# Designing a nanobody against putative polygalacturonase inhibitor 1

The target is putative polygalacturonase inhibitor 1 from commelinids, possibly a single domain of it.

Target sequence: MTKIDLSWNELEFDMTRVVFPRRLTKLDLSHNRIRGRVSKSLMDLNQLKDLNLTYNQLCGEIPTGRAMVSHGAECYLHNKCLCGTPLPPCHKASRS

Starting nanobody, numbered sequentially: QVQLQESGGGLVQAGGSLRLSCAASGSLSSNDVLGWYRQAPGKEREFVAAIFGGIFKVYADSVKGRFTISRDNAKNTVYLQMNSLKPEDTAVYYCAVRGVNEIRYRYWGQGTQVTVSS

Folding the sequences together gives this model.
């Protein structure tokens, strides 16, 4: 499986620990109600050319790594509270 | 065009199991997104489970570990195996499909009632 398009499905689940097929070249999860953090499993998708996570309810720091930066900021926009490269840095909030 | 018909609903005691079926009367692509949704009286419709490509599956948190979605491509049918049922699972269950070429548009079945009594 090399391409996944789940866009526009009213999906609502926590993405944090979801594991994706390693040979993906396209992943489109846009326009859903997906929450949680961007899954670290995306860092392992070395063949991923097209990523779209826009228009969801994701929050937290984007996993650190070249794979996450290479897609640019545009694929992460219109979420609840995503931060970290390629988006602006997370705010320095009090630790809790 | 796709027409969807759910079956397998009914009355079951808490802790019990049911298997829902959704038969499609039309061409489905392997890349179509098939899903189950549910609506209880007075509540908004909520996502339950979806399957893509016959193998990639996602579940709502409230059903993960208890429900299993599957697809039989030869029968053009999607299933929802519901185990360890709870009264809060009571709802009308709908299947839906979003075709690969029909972004933002989904075909819906008419629904099947699931009632879980204590």
């Amino acid at each position: 499986m090399t391409k996944i398009d789940l866009s526009w499905n009213e999906l609502e689940f926590d993405m944090t620990r979801v594991v994706f097929p390693r040979r993906l070249t396209k992943l489109d999860l846009s326009h859903n109600r997906i929450r949680g953090r961007v899954s670290k499993s995306l860092m392992d998708l070395n063949q991923l050319k097209d990523l779209n996570l826009t228009y969801n309810q994701l929050c937290g720091e984007i996993p650190t790594g070249r794979a996450m930066v290479s897609h640019g900021a545009e694929c992460y926009l219109h979420n609840k509270c995503l931060c970290g490269t390629p988006l602006p840095p997370c705010h320095k909030a009090s630790r809790s | 065009q796709v027409q969807l018909q759910e079956s397998g609903g009914g009355l079951v005691q808490a802790g019990g199991s049911l298997r829902l079926s959704c038969a499609a009367s039309g061409s489905l692509s392997s890349n179509d997104v098939l899903g189950w949704y549910r609506q209880a009286p007075g509540k908004e419709r909520e996502f339950v489970a979806a399957i893509f490509g016959g193998i990639f599956k996602v579940y709502a948190d409230s059903v993960k570990g208890r429900f299993t979605i599957s697809r039989d491509n030869a029968k053009n049918t999607v299933y929802l195996q519901m185990n360890s049922l709870k009264p809060e699972d009571t709802a009308v269950y709908y299947c839906a499909v979003r075709g690969v070429n029909e972004i933002r548009y989904r075909y819906w079945g008419q629904g099947t009632q699931v009632t879980v009594s204590s």

Every structure and change in binding here comes from prediction, not measurement.

1. With Gly99His and Arg106Leu in CDR3, the predicted interaction gains strength over the starting design. Arg106 hydrogen-bonds to the target's Asn9 backbone and forms a salt bridge with its Glu10. Leucine gives up both bonds but still rests against those residues, while position 99 has no steady contact before or after. The contacts don't explain the gain. This becomes the working design.

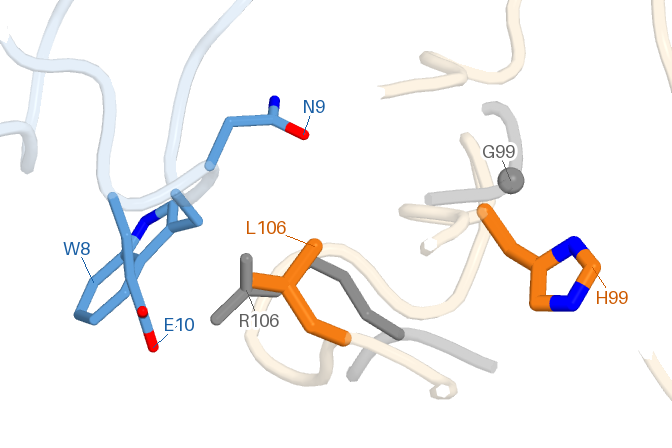
Arg106Leu and Gly99His near target Trp8, Asn9 and Glu10, with old side chains gray, new ones orange and target residues blue. In every panel, a dashed line is a polar contact in that particular model; the text goes by what most predictions agree on, which may be fewer bonds.

2. The variant with Phe52Glu, Gly54Thr and Lys57Ala in CDR2 is expected to bind far more weakly than the working design. Phe52 lies across the target's Met1 and Lys3 through Leu6, whereas Gly54 and Lys57 make no steady contact. No reliable bound structure emerges, so any explanation is tentative.

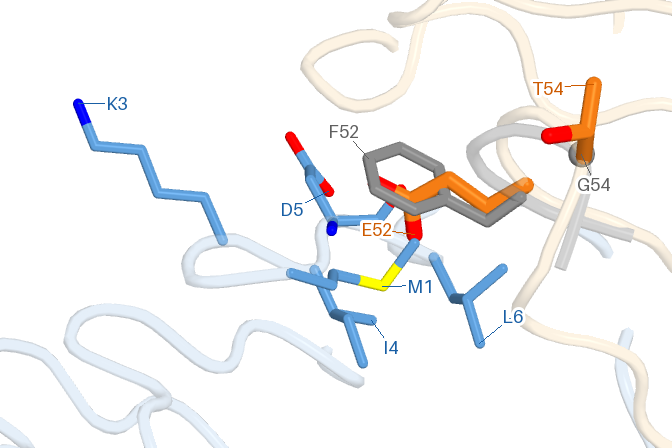
Phe52Glu and Gly54Thr laid onto the earlier pose, beside target Met1 and Lys3 through Leu6.

3. Phe52Glu and Lys57Ala alone are predicted to leave the binder holding the target far less tightly. Again the complex cannot be modelled with confidence, so the previous loss did not require Gly54Thr. In these surroundings, a carboxylate may sit poorly beside the target's hydrophobic Ile4 and Leu6.

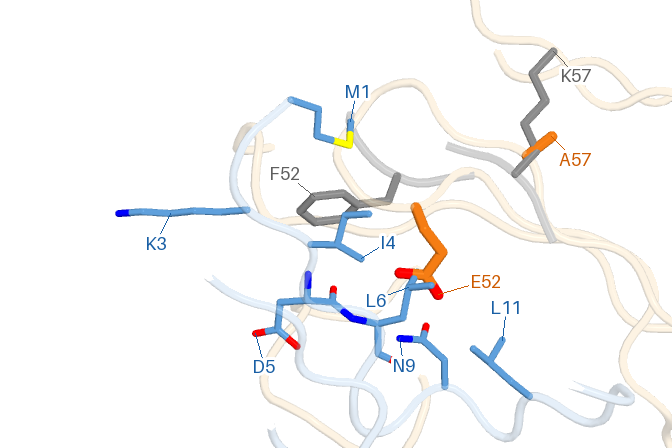
Phe52Glu and Lys57Ala laid onto the earlier pose, with target residues including Ile4 and Leu6.

4. Predicted affinity after Val33Thr, Phe52Leu and Leu106Met is sharply reduced. In CDR1, Thr33 keeps valine's contacts with target Leu6 and Asn9, though it brings a polar hydroxyl. Leu52 reaches only the target's Ile4 and Leu6, and Met106 loses its Glu10. Arg98 gains contact with target Trp8, apparently too little to compensate.

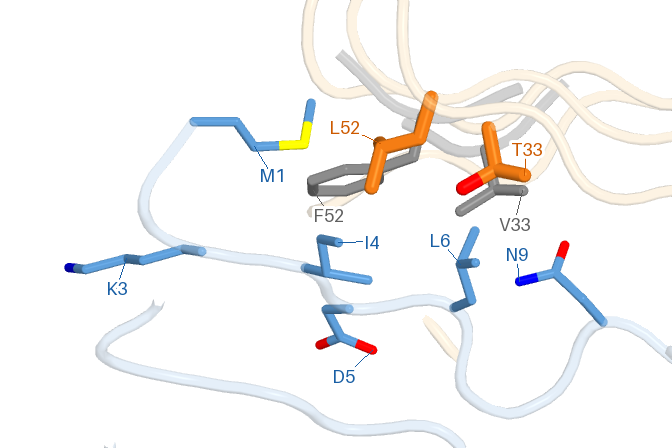
Phe52Leu and Val33Thr beside target Met1, Lys3 through Leu6, and Asn9.

5. With Phe52Leu, Gly53Asp, Phe56Ile and Leu106Lys included, the binder is expected to fall far short of the working design. Phe56 normally nestles among the target's Met1, Ile4, Leu6, Phe20 and Pro21, a hydrophobic patch suited to a broad ring. Removing both CDR2 rings while adding charges at 53 and 106 may be too much, but there is no trustworthy structure to inspect.

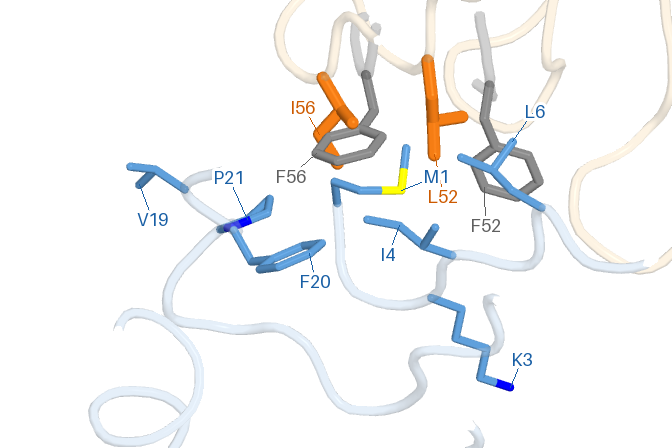
Phe56Ile and Phe52Leu with target residues including Ile4, Leu6, Phe20 and Pro21.

6. The predicted interaction of the Phe52Glu, Gly53Phe and Arg104Phe variant is much weaker than the working design's. Gly53 only grazes target Met1, and Arg104 leans on target Trp8. New rings at these positions fail to make up for the other changes, and may do harm themselves. The binding arrangement is too uncertain to say.

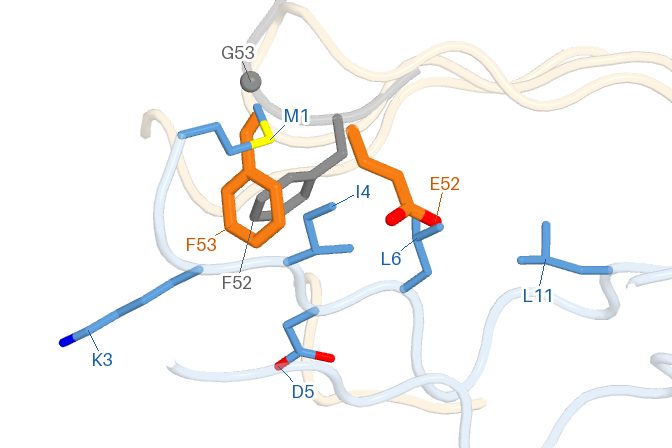
Phe52Glu and Gly53Phe laid onto the earlier pose, near target residues including Met1, Ile4 and Leu6.

7. The Phe52Tyr, Ile55Val, Arg98Gln and Leu106Ile variant is predicted to show weaker binding than the working design. Gln98 makes hydrogen bonds along the target's Ser7 to Asn9 but, being neutral, cannot keep arginine's salt bridge to its Asp5. Tyr52 loses target Lys3 and Asp5, Val55 slips back from Met1, and Ile106 loses Glu10. Any of these could contribute.

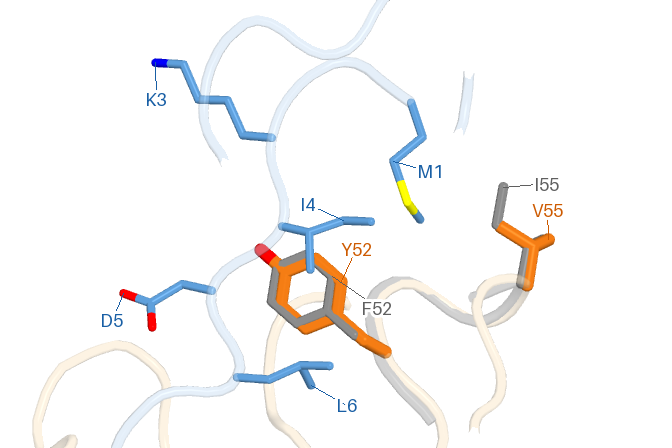
Phe52Tyr and Ile55Val beside target Met1 and Lys3 through Leu6.

8. Tyr59Phe and Leu106Val leave the modelled binder gripping much less tightly. Position 59 just brushes target Phe13 either way, but the shorter Val106 no longer holds target Asn9 and Glu10. Arg98 also trades its bonds to the target's Asp5 for contacts with Trp8 and Asn9. Leucine's extra reach may help keep this part of CDR3 seated.

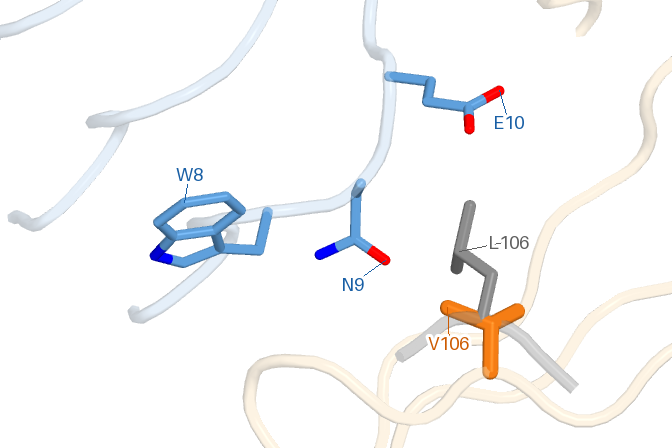
Leu106Val beside target Trp8, Asn9 and Glu10.

9. After Asn31Asp, Phe52Leu, Lys57Ala and Leu106Arg, computed affinity is greatly reduced. Arg106 restores the salt bridge to target Glu10, but Leu52 touches only the target's Ile4, and Arg98 stops resting on its Asn9. Positions 31 and 57 stay clear of the target. Recovering a charge pair is evidently not enough in this combination.

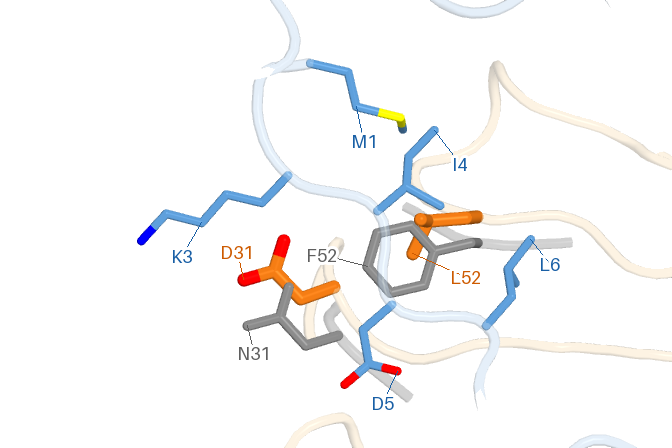
Phe52Leu and Asn31Asp with target Met1 and Lys3 through Leu6.

10. Carrying Phe56Gln, Arg98Asn and Arg104Lys, the binder is predicted to trail the working design by a wide margin. It shifts on the target, and polar Gln56 leaves the hydrophobic patch to hydrogen-bond with the target's Val19 backbone. Asn98 keeps a backbone bond to target Asp5 but loses the salt bridge, while Lys104 stays on target Trp8. The new contacts seem poor substitutes for the ring and the charge pair.

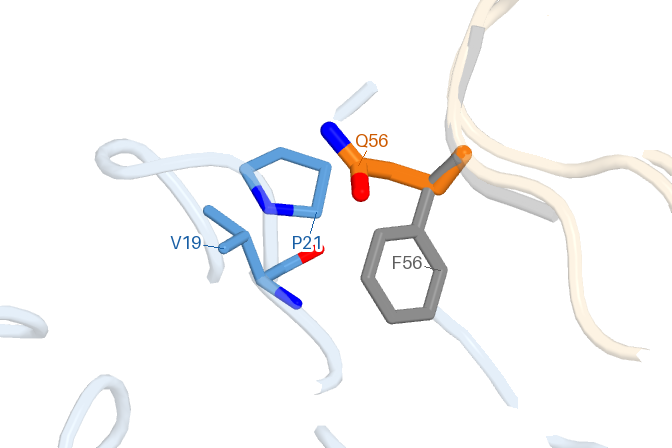
Phe56Gln near target Val19 and Pro21, with the old binder laid onto the new pose.

11. The modelled interaction of the Val33Leu, Phe52Met and Gly53Met variant loses a great deal of strength. Leu33 still meets target Leu6 and Asn9, and Met53 reaches its Thr2 and Ile4. However, Met52 retains only target Ile4, and both Ile55 and Phe56 lose target Met1. Added bulk may be displacing the loop.

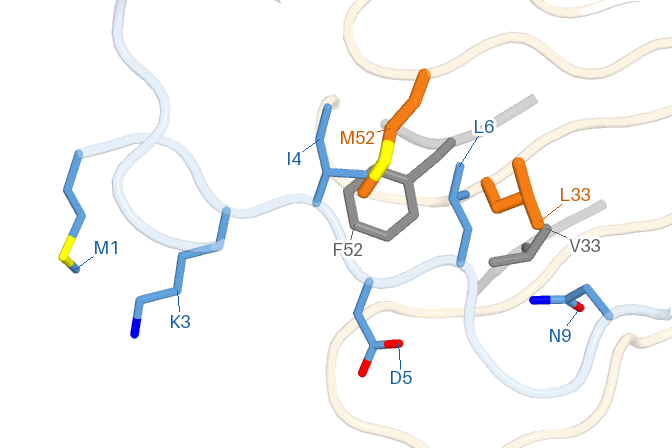
Phe52Met and Val33Leu beside target Met1, Lys3 through Leu6, and Asn9.

12. The Gly54Thr, Val100Ala and Tyr105Lys variant is expected to bind more strongly than the working design. None of these positions touches the target steadily, before or after, so contacts offer no explanation. An effect on the shape of CDR2 or CDR3 is possible. All three mutations join the working design.

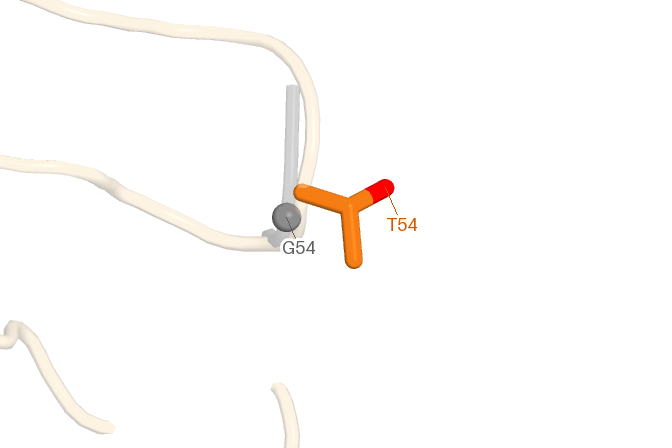
Gly54Thr, with no target residue close enough to be drawn.

13. Val33Glu, Ile55Leu, Tyr59Lys and Arg98Gly leave computed binding far weaker. Glycine has no side chain to replace Arg98's bonds with target Asp5 and Ser7, and Glu33 puts a charge where valine meets target Leu6. Positions 55 and 59 had only glancing contacts to lose. These are inferences, since no convincing complex is predicted.

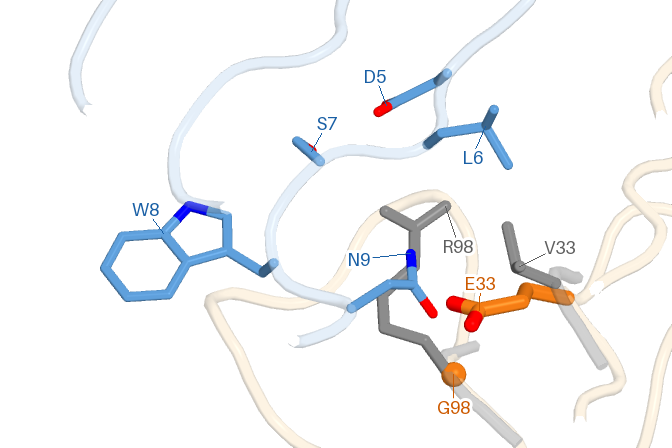
Arg98Gly and Val33Glu laid onto the earlier pose, beside target Asp5 through Asn9.

14. Expected affinity after Phe52Met, Phe56Tyr, Ile103Asn and Leu106Phe drops steeply. Tyr56 keeps phenylalanine's contacts, and Phe106 adds target Trp8. But Asn103 lets go of that tryptophan, Met52 holds only the target's Ile4 and Asp5, and Arg98 loses its bond to the Asp5 backbone. No single mutation can be blamed.

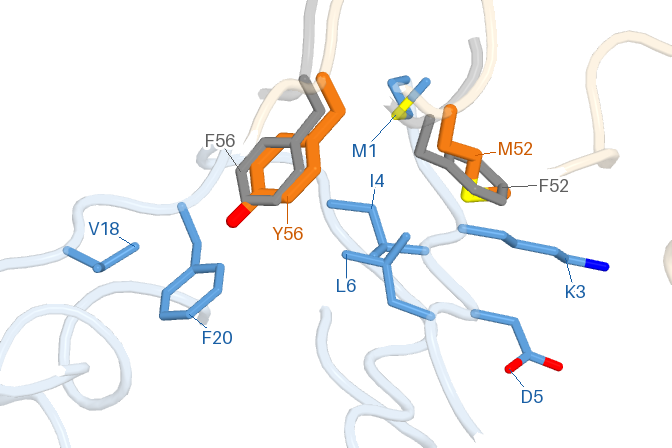
Phe56Tyr and Phe52Met with target residues including Ile4, Leu6, Val18 and Phe20.

15. With Arg98Tyr and Arg104Thr, the binder should perform far below the working design in predicted binding. Tyrosine cannot form a salt bridge with target Asp5, and threonine offers much less side chain to lay against target Trp8. Both losses are plausible causes, though the model finds no dependable placement for the binder.

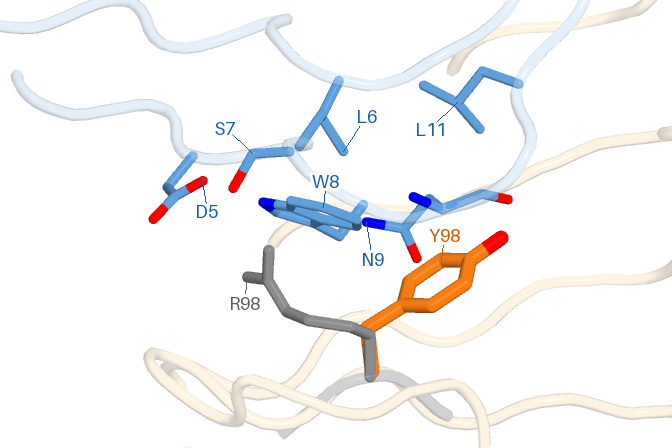
Arg98Tyr laid onto the earlier pose, beside target Asp5 through Asn9 and Leu11.

16. The predicted interaction of the Phe52Leu and Ile103Pro variant keeps roughly the strength of the working design. Leu52 covers only target Met1 and Ile4, Pro103 merely skims its Ser7 and Trp8, and framework Tyr37 gains packing against its Asn9. The ring at 52 therefore looks dispensable here, which cautions against blaming earlier losses on Phe52Leu alone. The working design stays unchanged.

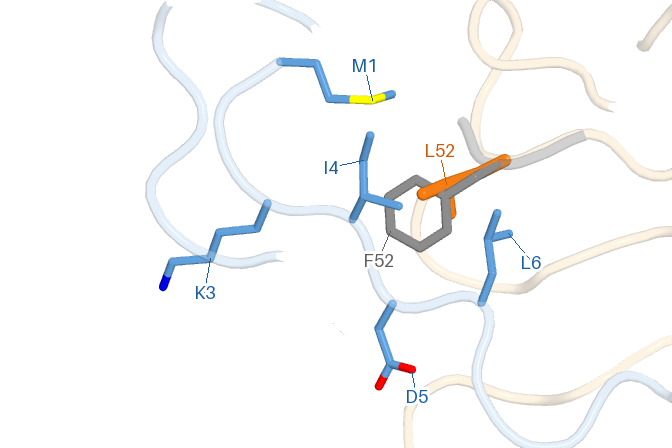
Phe52Leu beside target Met1 and Lys3 through Leu6.

17. The Asn31Asp, Phe52Glu, Ile55Gly and Lys57Ala variant is predicted to bind more strongly than the working design. Glu52 packs against target Ile4 and Leu6, while Asp31, Gly55 and Ala57 make no steady contact. Thr54 now reaches the target's Thr2 and Val58 gains its Leu6 and Leu11, although Phe56 loses its Met1 and Arg98 the bond to its Asp5 backbone. Phe52Glu and Lys57Ala fared badly in trials 2 and 3, so context matters: perhaps flexible Gly55 lets CDR2 settle differently, though no variant isolates it. All four mutations are kept.

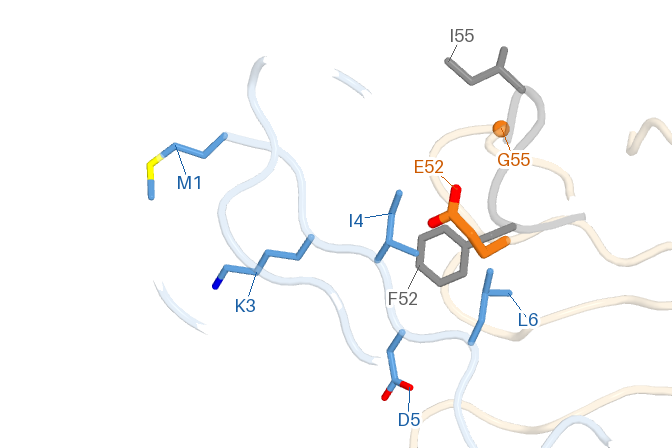
Phe52Glu and Ile55Gly beside target Met1 and Lys3 through Leu6.

The best design combines the mutations from trials 1, 12 and 17. It is predicted to bind far better than the start, with a confidently modelled interface.

Final sequence: QVQLQESGGGLVQAGGSLRLSCAASGSLSSDDVLGWYRQAPGKEREFVAAIEGTGFAVYADSVKGRFTISRDNAKNTVYLQMNSLKPEDTAVYYCAVRHANEIRKLYWGQGTQVTVSS

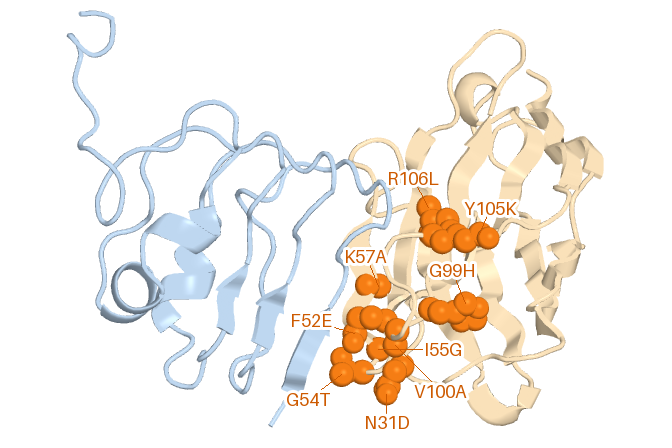
The final complex, with the target pale blue, the binder pale orange and side chains that differ from the start as orange spheres.

So what does this target want? The predictions favor hydrophobic cover on one side: binder Phe56 against the target's Ile4, Leu6, Phe20 and Pro21, Val58 against its Leu6, Leu11 and Phe13, and Val33 against its Leu6 and Asn9. Along the neighboring stretch, they favor Arg98 pairing with target Asp5 and hydrogen-bonding to Ser7, long side chains such as Ile103 and Arg104 beside target Trp8, and Leu106 on target Asn9 and Glu10. Binder Tyr37, Phe47 and Asp61, never varied, add a bond to the target's Asn9 backbone, packing on its Leu11 and Glu12, and a salt bridge to its Arg35.

The predictions argue against replacing Val33, Phe56, Arg98, Arg104 or Leu106, or enlarging Gly53. Every such variant fared worse, though always with other mutations present. Position 52 depends on its surroundings: phenylalanine, leucine and glutamate can each serve, but glutamate is favored only with the final design's other changes, so it should not be transplanted alone.